Researcher: Which surface of the target does the binder cover?

Modeller: An N-terminal strand, a short loop and the helical surface that follows, on a type II toxin-antitoxin system RelE/ParE family toxin from Azospirillum. All structures and binding effects here are computed, not measured.

Researcher: The target sequence is: MHDLFIKRAAMKSIARQIPAIRNQMMTDLDALAANPDDAALDVEAIVGTGYLRLKFRNPARAFRAIFTRDDGVRVIDVMAVEPRGQAYDVRRLQR

The starting nanobody, numbered sequentially along its chain, is: QVQLVESGGGSVQPGGSLRLSCVVSGYTVDFAFAGWFRQVPGKGLEWVSGINLDIDFTYYADSVKGRFTISQDNAKNTVYLQMNSLKPEDTAMYYCAAKEEYSTSFRTFDYWGKGTQVTVSS

Predicted structure:
Amino acid sequence: MHDLFIKRAAMKSIARQIPAIRNQMMTDLDALAANPDDAALDVEAIVGTGYLRLKFRNPARAFRAIFTRDDGVRVIDVMAVEPRGQAYDVRRLQR
Amino acid sequence: QVQLVESGGGSVQPGGSLRLSCVVSGYTVDFAFAGWFRQVPGKGLEWVSGINLDIDFTYYADSVKGRFTISQDNAKNTVYLQMNSLKPEDTAMYYCAAKEEYSTSFRTFDYWGKGTQVTVSS
Repeated sequence: MHDLFIKRAAMKSIARQIPAIRNQMMTDLDALAANPDDAALDVEAIVGTGYLRLKFRNPARAFRAIFTRDDGVRVIDVMAVEPRGQAYDVRRLQR
Repeated sequence: QVQLVESGGGSVQPGGSLRLSCVVSGYTVDFAFAGWFRQVPGKGLEWVSGINLDIDFTYYADSVKGRFTISQDNAKNTVYLQMNSLKPEDTAMYYCAAKEEYSTSFRTFDYWGKGTQVTVSS
């Protein structure tokens, strides 16, 4: 089990969604922190970076969370929540 | 200085109800998360309930699910804990806590109240 941190910008992105979508996002992020290796969660590494991407479940499947994980201190840190099909340069998150 | 001030504690018989309030005073802080903790003398601090203040998403310890409800009123800078079907094991000092960034870590609460006593006995 990991502690879950969500940057304010990512939280604001979640808060803009209708209740059904934002509740699903929070449920999936809580599940990610409870077991980051859960095979039921759709997690992929973002090639060439230190970031990971979580695809949310229905009704939130249009969105992705961009996060880091540190197993040494057991932390999941959610940097952004963004719609699918957005080609984001994750280097913007490092600024 | 930001201060959290709890109120609404007291004595009640088993099966009774109480509503705790946590009022923010001092200056405006944009909190992301608030929660309630409780402590029986000689025991460790126990997390009771939490609320994501941006989206009203709520969390409960298993021992209180179905009996306690956390809520907020942003206009009054107040977080509430409605406690129903109270049991003798709910007797404790109840503390409000808050933080500016969302996290599930209990170690990252930066702001704490001084507590309000709840006593449930015959």

What do F57N in CDR2 and Y102T in CDR3 do?

Modeller: They are predicted to diminish binding. Both remove aromatic rings, but neither the start nor this candidate has a reliable pose, so contacts cannot explain it.

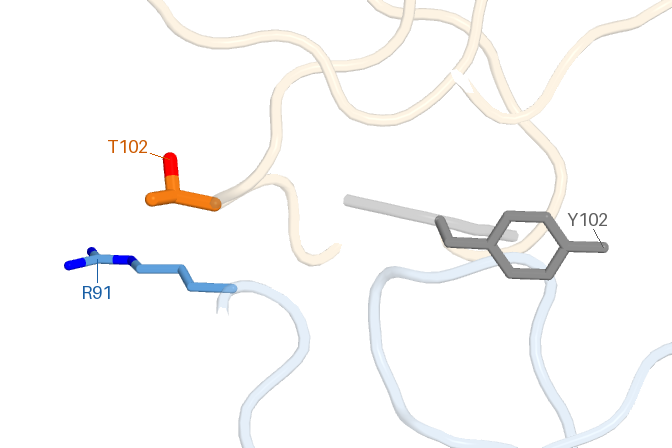
Y102T near target Arg91, with the old binder overlaid on the new pose; old side chains are gray, new ones orange and target residues blue. Dashes in these pictures mark polar contacts in a single prediction; the text follows the consensus of the predictions, so the two can differ.

Researcher: What about E101L with Y102I, both in CDR3?

Modeller: Predicted binding diminishes here too. These aliphatic replacements leave the pose uncertain, so the start remains the parent sequence.

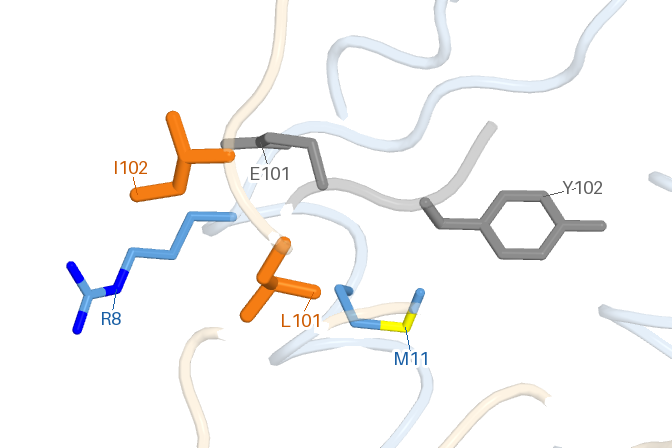
E101L and Y102I near target Arg8 and Met11, with the old binder overlaid on the new pose.

Researcher: And E101Y alone?

Modeller: It is predicted to boost binding, and this candidate becomes the parent sequence. A credible pose emerges, yet Tyr101 makes no consistent target contact. Trading a charge for a ring may affect the loop indirectly.

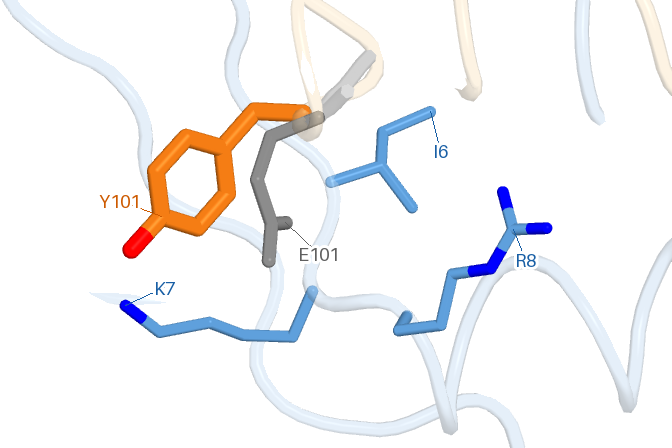
E101Y with target Ile6, Lys7 and Arg8.

Researcher: How do A32D in CDR1 and S103I in CDR3 fare?

Modeller: The pair is predicted to diminish binding sharply. Binder Ala32 grazes target Arg8 and Ser103 rests against target Phe5, but the candidate has no dependable pose. Either the added charge or the added bulk could be responsible.

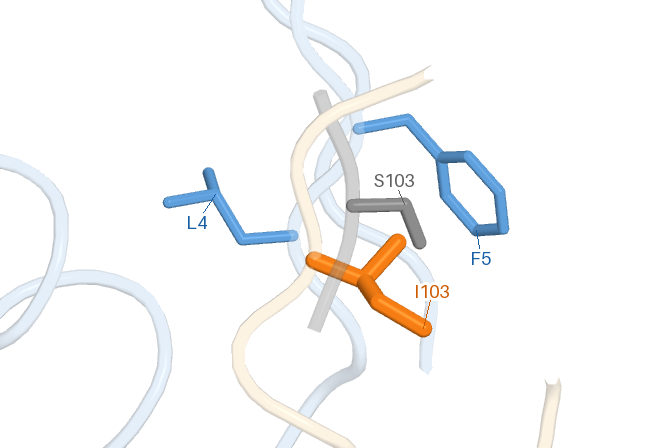
S103I with target Leu4 and Phe5.

Researcher: What happens with F31D in CDR1 and D54F in CDR2?

Modeller: Predicted binding diminishes greatly. Binder Phe31 only brushes target Arg8, while Asp54 forms a salt bridge with it. Phenylalanine cannot keep that bridge, but without a trustworthy new pose, the cause is unclear.

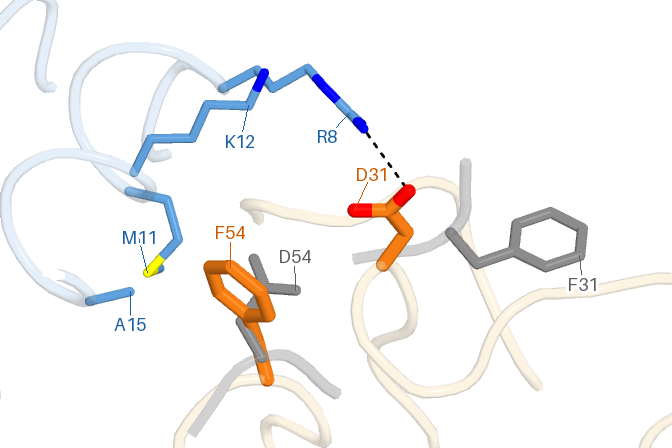
F31D and D54F with target Arg8, Met11, Lys12 and Ala15.

Researcher: And S105R in CDR3?

Modeller: It is predicted to diminish binding. Binder Ser105 hydrogen-bonds to target Asp3 and lies against Asp3 and Phe5. Arginine could complement the acid, yet the pose becomes uncertain, perhaps because it is too long.

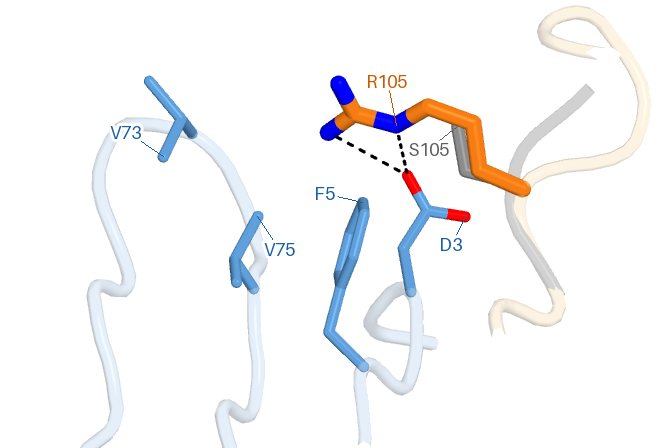
S105R with target Asp3, Phe5, Val73 and Val75.

Researcher: What of D30S in CDR1 with D54L?

Modeller: Together they are predicted to boost binding, and both join the parent sequence. Each binder aspartate gives up a salt bridge to target Arg8. Ser30 only skims that arginine, while Leu54 settles against target Met11 and Ala15, and binder Glu100 gains a hydrogen bond to Arg8 involving backbone. Nonpolar packing may outweigh the lost charge pairs, though neither edit is isolated.

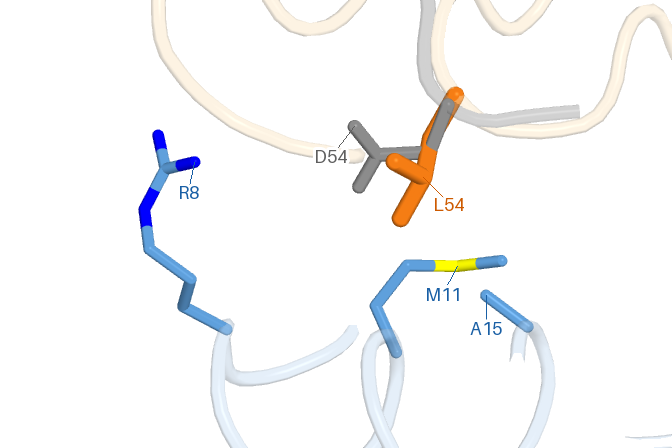
D54L with target Arg8, Met11 and Ala15.

Researcher: How about I55S and Y59H in CDR2?

Modeller: They are predicted to diminish binding severely, leaving no reliable pose. Binder Ile55 spans target Met11, Ala15, Arg22 and Met26, and Tyr59 touches and hydrogen-bonds to target Asp30. Serine probably covers that largely nonpolar patch poorly, and histidine has less reach than tyrosine.

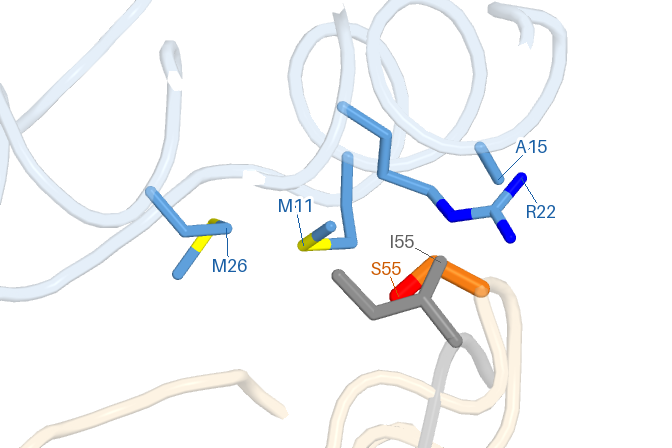
I55S with target Met11, Ala15, Arg22 and Met26.

Researcher: And S103T with T104I in CDR3?

Modeller: Modelled binding diminishes steeply. Binder Ser103 hydrogen-bonds to the backbone of target Leu4 and contacts Phe5, while Thr104 pairs with Leu4 backbone to backbone. The candidate cannot be placed confidently; larger side chains may crowd this close approach to the strand.

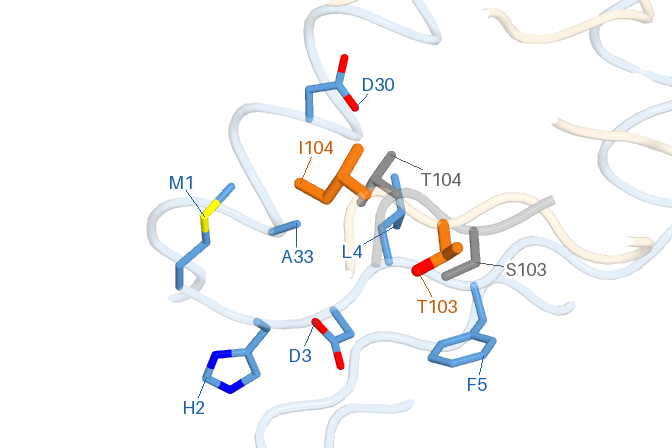
S103T and T104I with target residues including Asp3, Leu4 and Phe5.

Researcher: What do F31L and S105N do?

Modeller: They are predicted to boost binding, and both are carried forward. Binder position 31 has no lasting target contact before or after. Ser105 by now only rests against target Asp3, whereas Asn105 also hydrogen-bonds to it. That amide is a plausible contributor, but Leu31 could act indirectly.

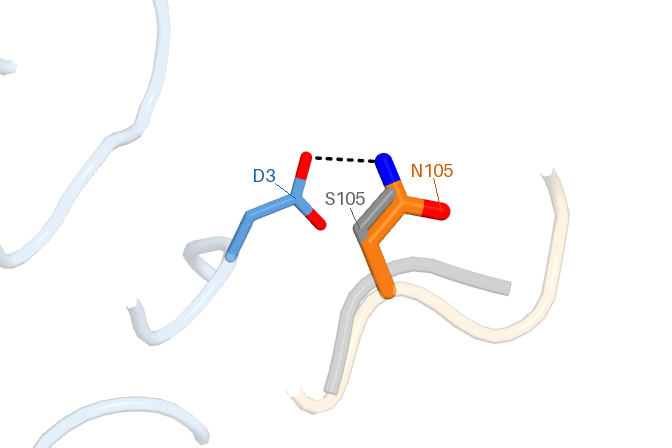
S105N with target Asp3.

Researcher: What about K99L and T108A in CDR3?

Modeller: Predicted binding is much diminished, and the pose turns uncertain. Neither original residue consistently touches the target, so contacts give no explanation. They may support the loop's shape.

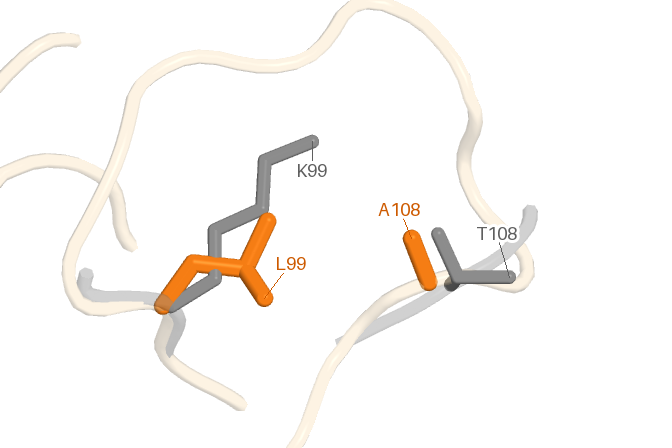
K99L and T108A, overlaid on the parent sequence's pose, with no target residue close enough to draw.

Researcher: And Y102W with S103T?

Modeller: This candidate is predicted to diminish binding heavily, with no convincing pose. Binder Tyr102 shares a backbone hydrogen bond with target Ile6 and lies against Arg8 and Met11, while Ser103 engages target Leu4 and Phe5. Tryptophan may be too bulky, but S103T also appears in an earlier steep loss.

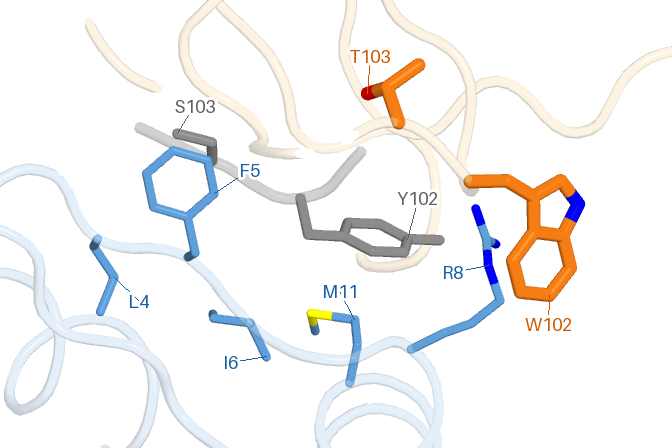
Y102W and S103T, overlaid on the parent sequence's pose, with target Leu4, Phe5, Ile6, Arg8 and Met11.

Researcher: How does F57R fare?

Modeller: It is predicted to diminish binding greatly. Binder Phe57 packs against target Asn23 and Met26, whereas Arg57 only grazes target Met26 and Asp30. Binder Tyr59 loses target Asp30, and Leu54 loses Ala15. The gains, binder Tyr102 against target Ile6 and Met26 and a backbone hydrogen bond from binder Val29 to target Arg8, apparently do not compensate.

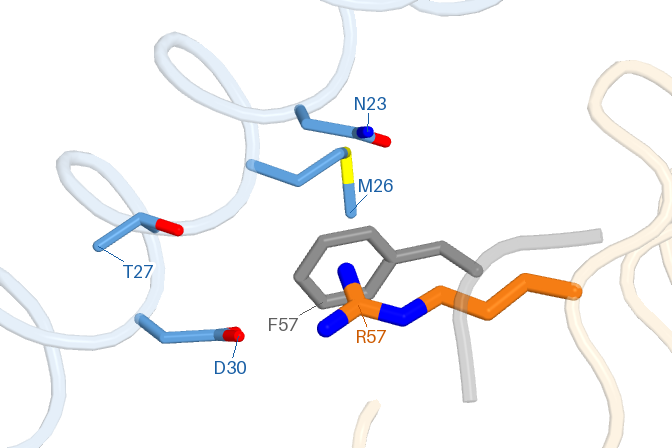
F57R with target Asn23, Met26, Thr27 and Asp30.

Researcher: And T104G?

Modeller: Predicted binding diminishes drastically. Binder Thr104 packs against target Leu4 besides pairing with its backbone. Glycine removes that side chain and adds flexibility, which may explain why no reliable pose remains.

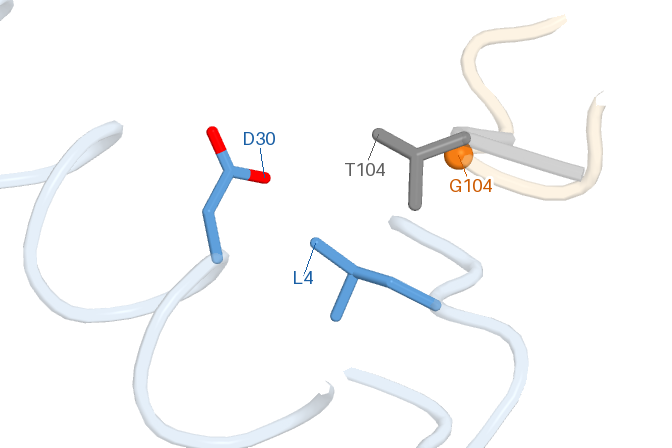
T104G with target Leu4 and Asp30.

Researcher: What about N52M with F57T in CDR2?

Modeller: They are predicted to diminish binding by a wide margin. Binder Asn52 just brushes target Met11, and Met52 packs against Met11 and Met26, but Thr57 keeps only a slight touch on Met26. As with F57R, binder Tyr59 loses target Asp30 and Leu54 loses Ala15, while Val29 gains Arg8 and Tyr102 gains Ile6. The shared pattern suggests that removing the ring shifts the binder.

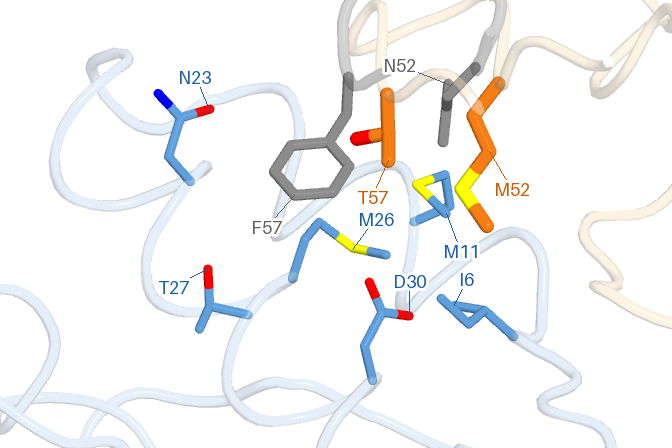
N52M and F57T with target residues including Met11, Asn23, Met26 and Asp30.

Researcher: And A32V with F57R?

Modeller: This pair is predicted to boost binding, and both edits are kept. Binder Ala32 has no stable contact in the parent sequence, whereas Val32 packs against target Arg8 and Met11. Arg57 again only skims target Met26 and Asp30. Binder Leu54 gains target Lys12 and Tyr102 gains Ile6 and Met26, while Tyr59 loses Asp30 and Ser103 loses its hydrogen bond to Leu4. Since F57R alone is unfavorable, A32V makes the difference, probably by filling space beside Met11. Valine is untested with Phe57.

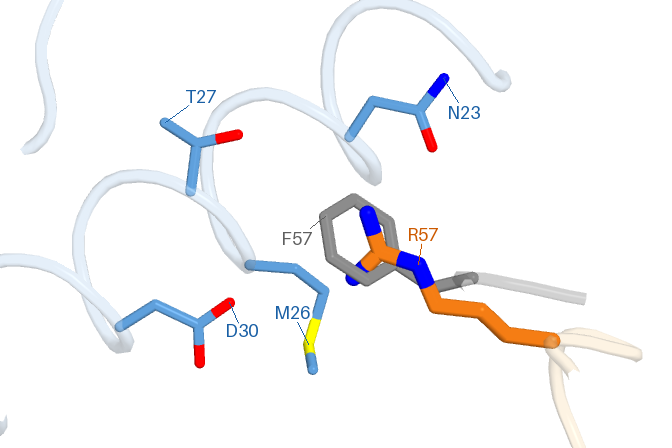
F57R with target Asn23, Met26, Thr27 and Asp30.

Researcher: Which design is best overall?

Modeller: That candidate, carrying D30S, F31L, A32V, D54L, F57R, E101Y and S105N. Its predicted binding is far better than the start's, with moderate confidence in the interface.

Its sequence is: QVQLVESGGGSVQPGGSLRLSCVVSGYTVSLVFAGWFRQVPGKGLEWVSGINLLIDRTYYADSVKGRFTISQDNAKNTVYLQMNSLKPEDTAMYYCAAKEYYSTNFRTFDYWGKGTQVTVSS

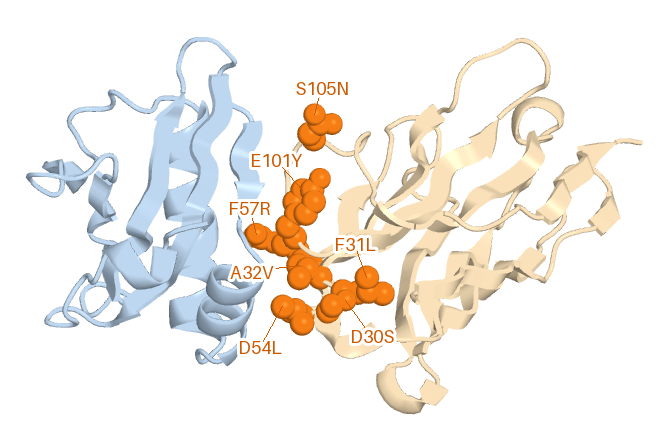
The whole final complex, with the target pale blue, the binder pale orange and side chains that differ from the start as orange spheres.

Researcher: What does this target want from a binder?

Modeller: The predictions favor aliphatic side chains against the helices. Binder Val32, Leu54 and Ile55 surround target Met11, with Ile55 also reaching Ala15, Arg22 and Met26. Salt bridges to target Arg8 appear dispensable.

Along the strand, they favor backbone pairing, binder Tyr102 with target Ile6 and Thr104 with Leu4. Tyr102's ring offers nonpolar surface to this region, while Tyr101 and the small Ser103 lie against target Phe5. A modest polar side chain appears to suit binder position 105.

They argue against glycine at binder position 104, arginine at 105, and removing Phe57 without compensating packing. Enlarging Ser103, shrinking Ile55, replacing Tyr102, or altering Lys99 and Thr108 also looks risky, though that evidence comes only from paired edits.